# Substitutions in a minibinder against a YtkA-like domain

The binder covers a surface made mostly of loops on a YtkA-like domain-containing protein from a Deltaproteobacteria bacterium. Methionines, valines and a tryptophan make this patch largely hydrophobic, with polar side chains and backbone groups around them. Every structure and outcome described here is computed, not measured.

Target sequence: MTLAICSAAFGVESKPERVECDVHAGPCKAHISKTRVTMDIEPKPVKAMQDLTFTITFAGEKPVAPPYIDLGMPGMNMGKNQVILKPAGELIYRGEGVIVRCPSGRRTWKAKVTVPDVGSVEFVFDVIY

Starting binder, 72 residues: NAREMILEVLKELLKERPIDPNHVDEAYFYYFYRVRELFKDAGISIEELERIVYDLFMIMLKKRIEELEKQQ

In silico complex, binder last:
């Protein structure tokens, strides 16, 4: 049932797709709605406790408002760790962020890439401590 | 000094959000990110922030656990 209980207005769009990615090997690729999105993190290998550069590249349509990234760990409410992105070329956005070492040693992180008024996707990856 | 300034910030954060021993990692990150935001221009390396915040957080966690055990 395609209208199973107002899916267009409720649960379906509030839970972003998760995409597992090897950030050490290269860029991550996914879709936000119909737009292809690439995220790349430098320098490699991607390590905690150092300045990281996040590059978001769109294929096709330029977003109306700049995207942003929320850094976190799956299943954890960690407070706000946001990467603010600025234009860095046609369809390219770049910003700086830091991944902080988890005191329990958990190394699986996520970057939720949000395009305002369009949607989001979560890239899930491991970080070197 | 930086440790004393960070301690005062952590004391205020404890009033807002006491440490829940069942969610230690979440509490640690909440405090760490708030401290990092406030001290990002203070000339303190991220490694030194980690050392100071971790040390102070563990002291506060121990005190919180002892406090809760007294309520048994």
């Amino acid at each position: 049932m395609t209208l199973a209980i107002c899916s267009a207005a409720f649960g379906v769009e509030s839970k972003p797709e998760r995409v597992e990615c090897d950030v050490h090997a290269g860029p991550c690729k996914a879709h936000i709605s119909k737009t292809r999105v690439t995220m790349d993190i430098e320098p490699k290998p991607v390590k905690a406790m150092q300045d990281l550069t996040f590059t978001i590249t769109f294929a096709g349509e330029k977003p109306v408002a700049p995207p942003y990234i929320d850094l976190g760990m799956p299943g954890m409410n960690m407070g706000k760790n946001q990467v603010i992105l600025k234009p860095a070329g046609e369809l390219i956005y770049r910003g700086e962020g830091v991944i902080v070492r988890c005191p329990s040693g958990r190394r699986t992180w996520k970057a939720k890439v949000t395009v305002p008024d369009v949607g989001s996707v979560e890239f899930v990856f491991d970080v070197i401590y | 000094n930086a440790r004393e300034m960070i301690l005062e910030v952590l004391k205020e954060l404890l009033k807002e959000r006491p440490i829940d021993p069942n969610h230690v990692d979440e509490a640690y990150f909440y405090y760490f990110y708030r401290v990092r935001e406030l001290f990002k221009d203070a000339g303190i390396s991220i490694e030194e922030l980690e050392r100071i915040v971790y040390d102070l957080f563990m002291i506060m966690l121990k005190k919180r656990i002892e406090e809760l055990e007294k309520q048994q």

One target loop carries M76, N77 and M78 and leads to strand residue N81. Another runs from V98 to S104, near strand residue W109 and loop residue M49. The binder meets them with its second and third helices. Substitutions always refer to the binder, and each mutant is built from and compared with the current lead, the best design so far.

## E37→K

Binder E37, in helix 2, has no stable contact with the target. Reversing its charge is computed to be favorable, and the mutant becomes the current lead. The lysine has no stable partner either, so the contacts leave the gain unexplained.

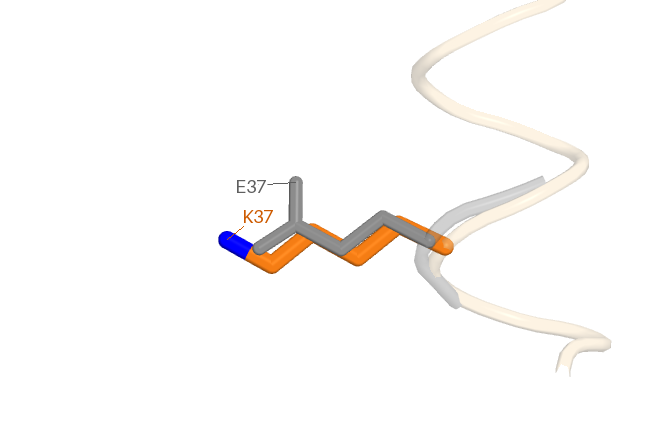
E37→K, with no target residue near enough to draw; close-ups show old side chains in gray, new ones in orange and target residues in blue. In every panel, a dashed line is a polar contact in that particular model; some don't hold up in repeat predictions, and the text doesn't count them.

## I46→L

In helix 3, I46 rests against target M49. Leucine scores about level with it and is not adopted. It keeps M49 and also reaches target V98, but the two similar hydrophobic side chains appear to serve equally well.

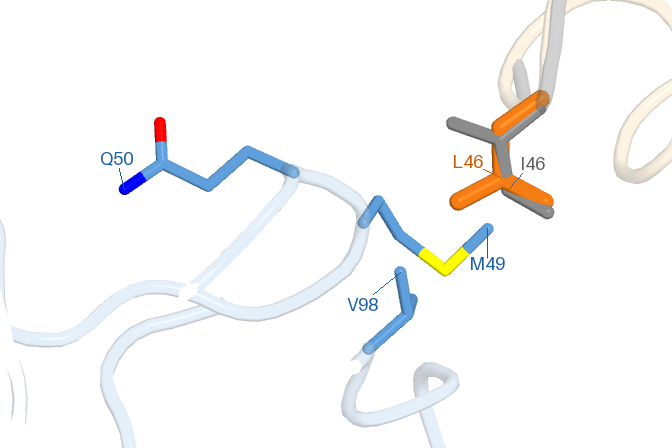
I46→L with target M49, Q50 and V98.

## R36→L/E50→Q

R36 in helix 2 lies against target V98, while E50 in helix 3 touches target M49 and forms a salt bridge with target R101. The double mutant scores far below the current lead. L36 retains V98 and Q50 retains M49, but the salt bridge disappears, as does the contact of binder Y54 with target P103. Losing the charge pair is a plausible cause, although this mutant cannot separate the substitutions.

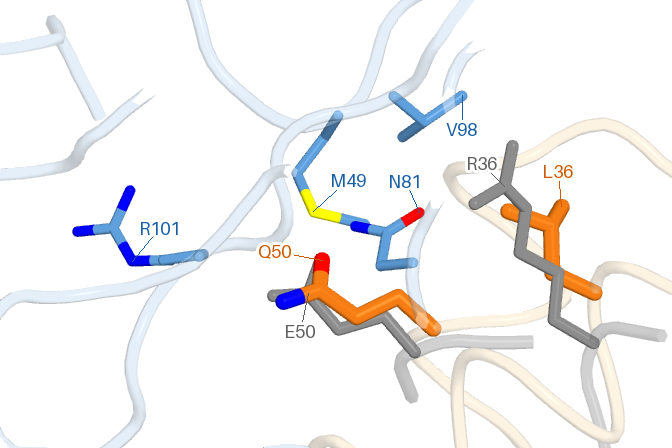
R36→L/E50→Q with target M49, N81, V98 and R101.

## Y33→Q

From helix 2, Y33 contacts target M78, G79, N81 and V100 and hydrogen bonds to N81. With glutamine, predicted affinity is much lower, and the binder cannot be placed reliably. Glutamine can form hydrogen bonds, but it probably cannot replace the ring's broad nonpolar face.

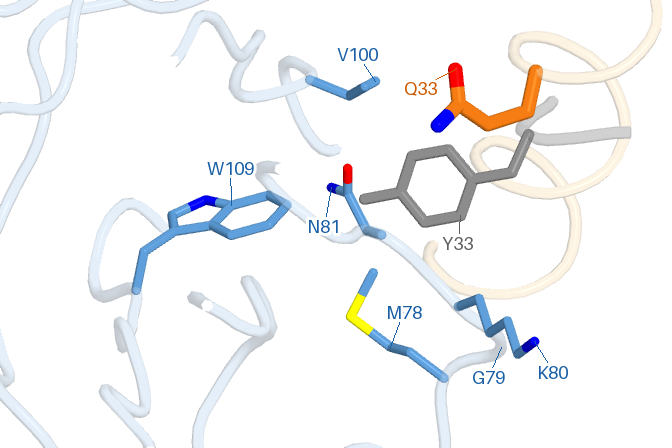
Y33→Q with target M78, N81, V100 and neighboring residues.

## E26→L/I46→K

E26 in helix 2 lies along target M76 and N77 and hydrogen bonds to the N77 backbone; I46 touches target M49. Together these substitutions are computed to be strongly unfavorable. No dependable binding geometry emerges. Removing a hydrogen-bond acceptor, putting a charge beside a methionine, or both could be responsible.

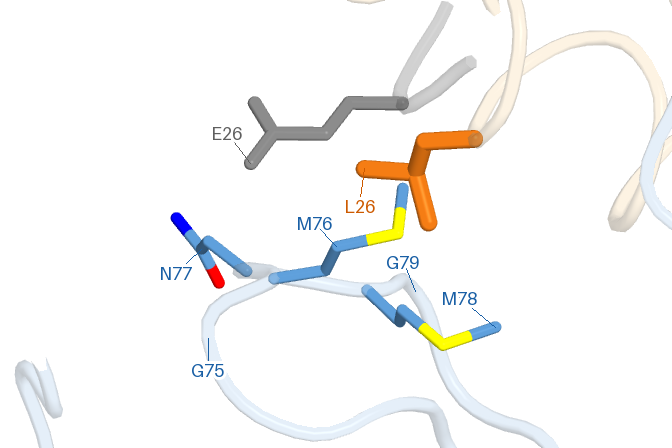
E26→L from the double mutant, with target G75 through G79.

## E50→V

Here E50, the partner of target R101 and neighbor of target M49, changes alone. The mutant comes out far behind in the prediction, with its position on the target uncertain. Valine is short and uncharged, and this result, like the mutant containing E50→Q, suggests that the salt bridge matters.

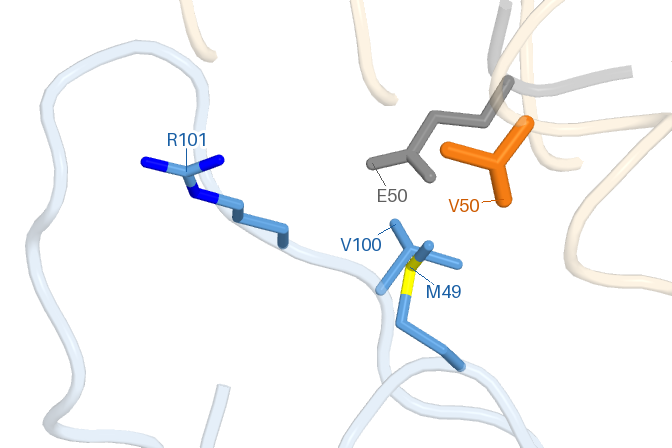
E50→V with target M49, V100 and R101.

## Y33→R

Arginine replaces the tyrosine that sits among target M78, G79, N81 and V100. This mutant is expected to be a much weaker binder, and no trustworthy complex is obtained. A flexible, charged side chain seems poorly suited to this partly hydrophobic site.

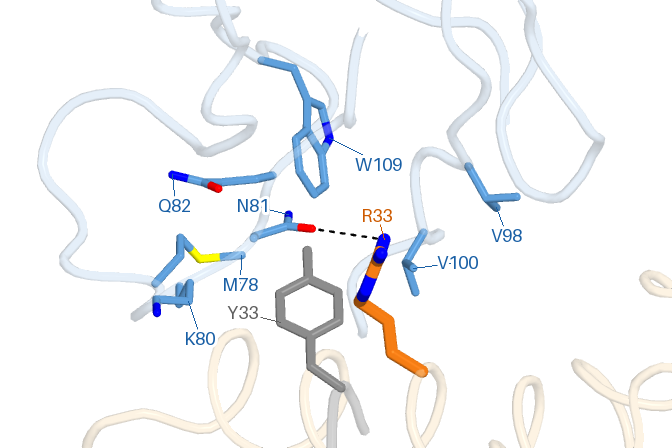
Y33→R with target M78, N81, V98, V100, W109 and neighbors.

## F29→L

F29 projects from helix 2 into the middle of the patch, touching target M73, M76, M78, V100 through P103, and W109. Leucine scores above it and is carried forward with K37.

The smaller side chain keeps only target M78, V100, C102 and W109. Elsewhere, binder R17 gains a hydrogen bond to the target N77 backbone and binder Y30 meets target M78 and G79, while the Y33 bond to target N81 and the Y54 contact with target P103 are lost. Less bulk may let the helix settle closer to the M78 loop, so a residue with fewer contacts can still give a better overall fit.

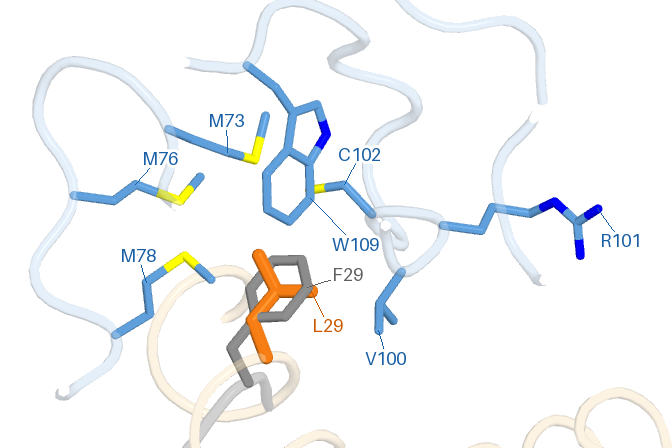
F29→L with target M73, M76, M78, V100, R101, C102 and W109.

## Y33→N/Y54→K

In the current lead, Y33 contacts target M78, N81, V98, V100 and W109 and hydrogen bonds to the backbones of V98 and V100. Y54, in helix 3, only grazes target P103. Predicted affinity is lower for the double mutant. N33 merely brushes the site, K54 finds no lasting partner, and binder L29 loses target W109. The more extensive losses are at position 33, making it the likelier cause.

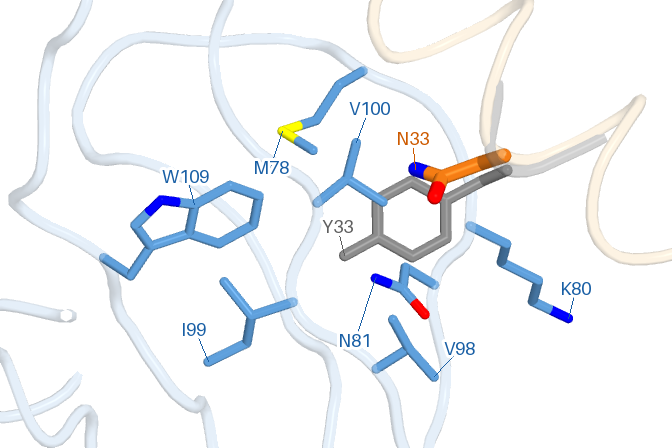
Y33→N from the double mutant, with target M78, N81, V98, V100, W109 and neighbors.

## Y33→N

The same replacement of Y33, which spans the site from target M78 to V100, is now made with Y54 intact. It too scores below the current lead, so this substitution suffices for a loss. Asparagine touches target N81 and bonds to the M78 backbone but no longer engages V98, V100 or W109. Binder R36 also trades a salt bridge with target D51 for a hydrogen bond to N81. The new polar contacts apparently do not compensate for the ring.

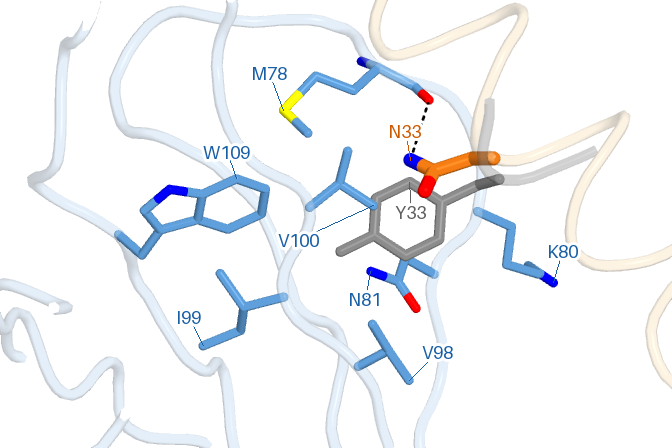
Y33→N with target M78, K80, N81, V98, I99, V100 and W109.

## D25→S

D25 in helix 2 touches target M76, C102 and P103 and hydrogen bonds to the side chain and backbone of S104. Serine leaves predicted affinity essentially unchanged and is not kept. It only skims these residues, suggesting that the aspartate's bonds bring little net benefit, perhaps because water can satisfy the same groups.

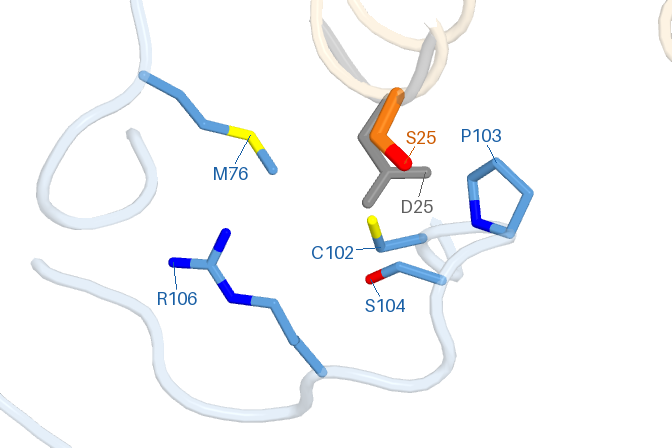
D25→S with target M76, C102, P103, S104 and R106.

## F32→N/Y33→E

These adjacent helix 2 rings cover much of the patch: F32 lies on target M49 and V100, and Y33 reaches from M78 to V98 and W109. Replacing both is computed to be highly unfavorable. N32 keeps only V100, E33 keeps only N81, and binder R36 loses target D51. Polar groups probably cover this nonpolar surface poorly, though each substitution's share is unknown.

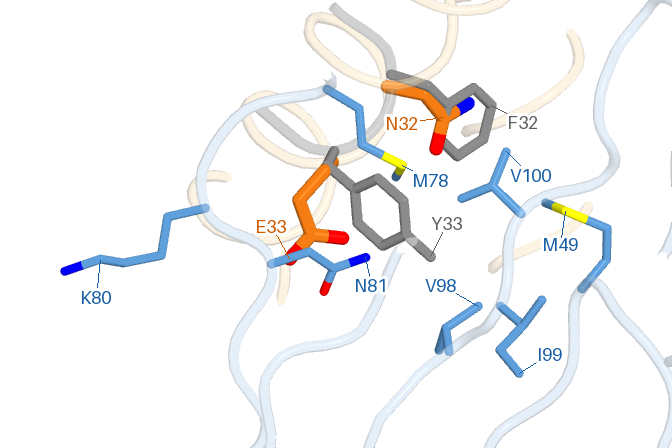
F32→N/Y33→E with target M49, M78, N81, V98, V100 and neighbors.

## L29→W

L29 sits among target M78, V100, C102 and W109. Tryptophan comes out far behind in the prediction. It reaches as far as target L71 and G72, yet binder R17 loses target N77, Y30 loses G79 and Y33 loses M78. The large ring seems to push neighboring binder residues off that loop, consistent with leucine also scoring above phenylalanine.

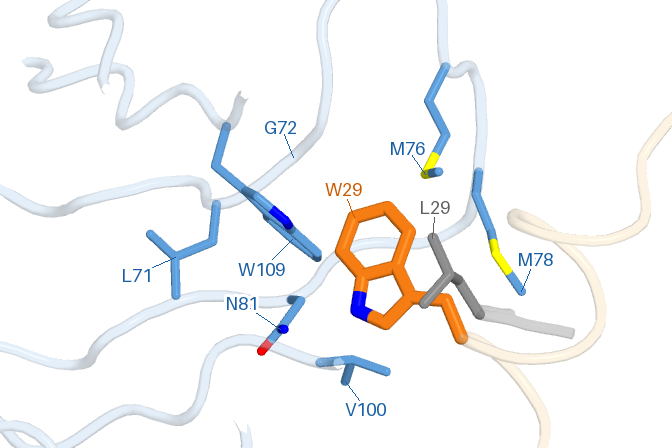
L29→W with target L71, G72, M76, M78, N81, V100 and W109.

## E26→K

E26 touches target M76 and N77 and bonds to the N77 backbone. The lysine mutant is expected to be a weaker binder. K26 keeps only M76, and binder R17 and Y30 also lose hold of this loop. Lysine, like the leucine tried earlier, cannot accept a side-chain hydrogen bond, so glutamate probably helps anchor the helix here.

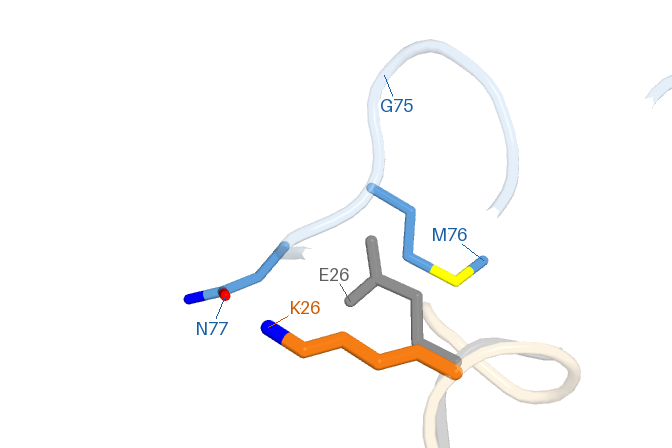
E26→K with target G75, M76 and N77.

## F32→M

The F32 ring bridges target M49 and V100. Methionine scores about the same, and the current lead stands. It retains V100 alone, which suggests that a flexible hydrophobic chain is adequate here.

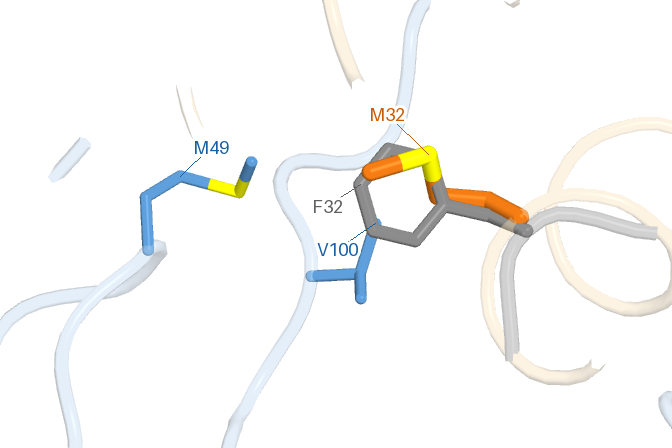
F32→M with target M49 and V100.

## R36→A

R36 forms a salt bridge with target D51 and leans on target V98. Truncation to alanine is computed to be roughly neutral and is not adopted. Both contacts vanish, so this charge pair appears dispensable. That points, indirectly, to E50→Q as the costlier part of R36→L/E50→Q.

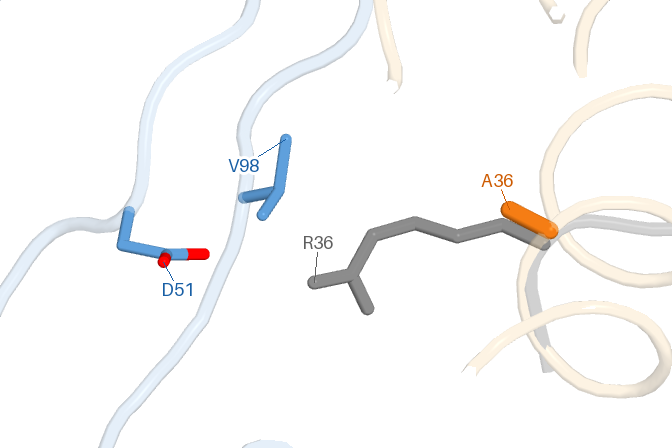
R36→A with target D51 and V98.

## L14→A/D25→S

L14 in helix 1 has no persistent target contact, while D25 bonds to target S104 and touches M76, C102 and P103. The pair comes out ahead in the prediction and becomes the current lead. A14 remains out of contact, and S25 touches the target only lightly. Since D25→S alone was neutral, the gain presumably involves L14→A, alone or in combination, but the contacts do not reveal how.

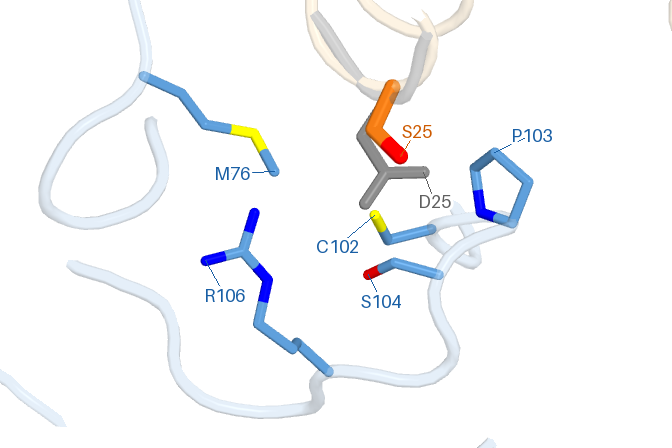
D25→S from the double mutant, with target M76, C102, P103, S104 and R106.

## F32→I

F32 still lies on target M49 and V100. With isoleucine, predicted affinity is lower. I32 scarcely reaches V100, binder L29 loses that residue, and binder R34 loses a hydrogen bond to the target M78 backbone. Given that methionine is tolerated, this position seems to need reach as well as hydrophobicity, which the shorter, β-branched isoleucine lacks.

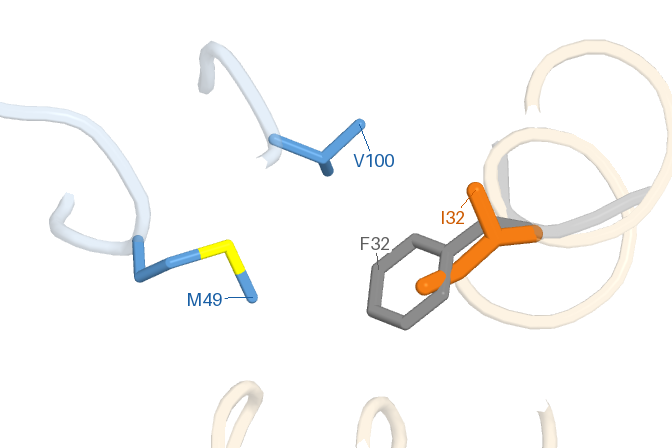
F32→I with target M49 and V100.

## Y33→K/R36→I

Y33 bonds to the target V98 and V100 backbones and contacts M78, N81 and W109; R36 engages target D51 and V98. The double mutant scores far below the current lead and yields no reliable placement. The other results at both positions implicate loss of the tyrosine, although isoleucine may contribute.

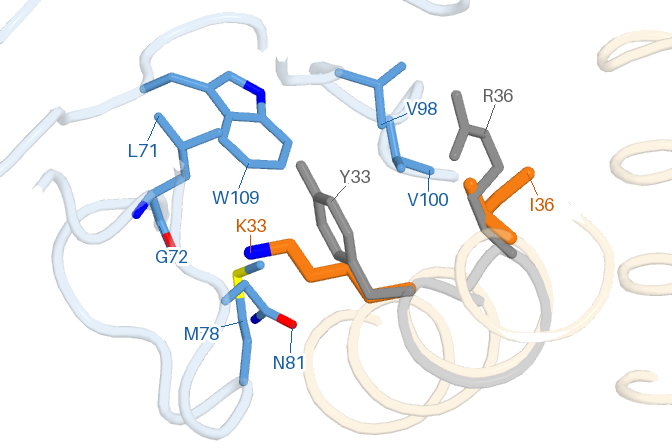
Y33→K/R36→I laid onto the earlier design's pose, with target M78, N81, V98, V100, W109 and neighbors.

## The resulting design and the target's preferences

The best design overall carries L14→A/D25→S/F29→L/E37→K. Its interface is modelled with confidence, and it scores far above the starting binder.

Final sequence: NAREMILEVLKELAKERPIDPNHVSEAYLYYFYRVRKLFKDAGISIEELERIVYDLFMIMLKKRIEELEKQQ

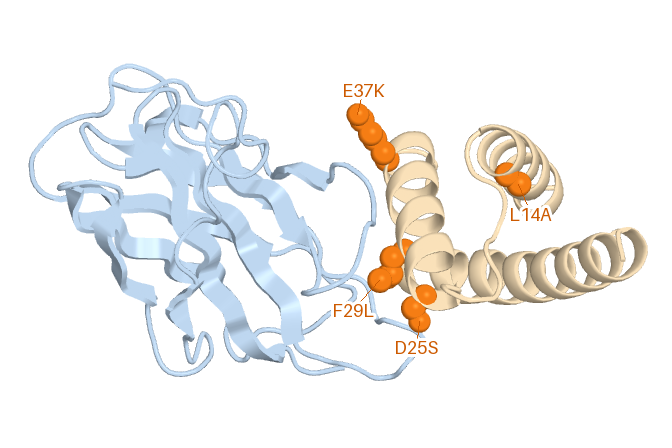
The final complex, with the target in pale blue, the binder in pale orange and side chains that differ from the start as orange spheres.

The predictions favor a hydrophobic center on binder helix 2. Position 29 does best with leucine against target M78, V100, C102 and W109. Position 33 favors tyrosine, which combines a nonpolar ring with hydrogen bonds to the target V98 and V100 backbones. Position 32 needs a hydrophobic side chain long enough to reach target V100, either phenylalanine or methionine.

Around this center, the predictions favor glutamate at binder position 26, facing the target N77 backbone, and at 50, facing target R101. Binder R17, Y30 and R34 also hold the target's N77 to N81 stretch in the model, though none is tested by substitution. Binder position 46 accepts isoleucine or leucine, and the polar contacts at 25 and 36 appear optional. The changes to avoid are bulky rings at 29, isoleucine at 32, polar or charged replacements for Y33, and loss of the glutamate at 26 or 50.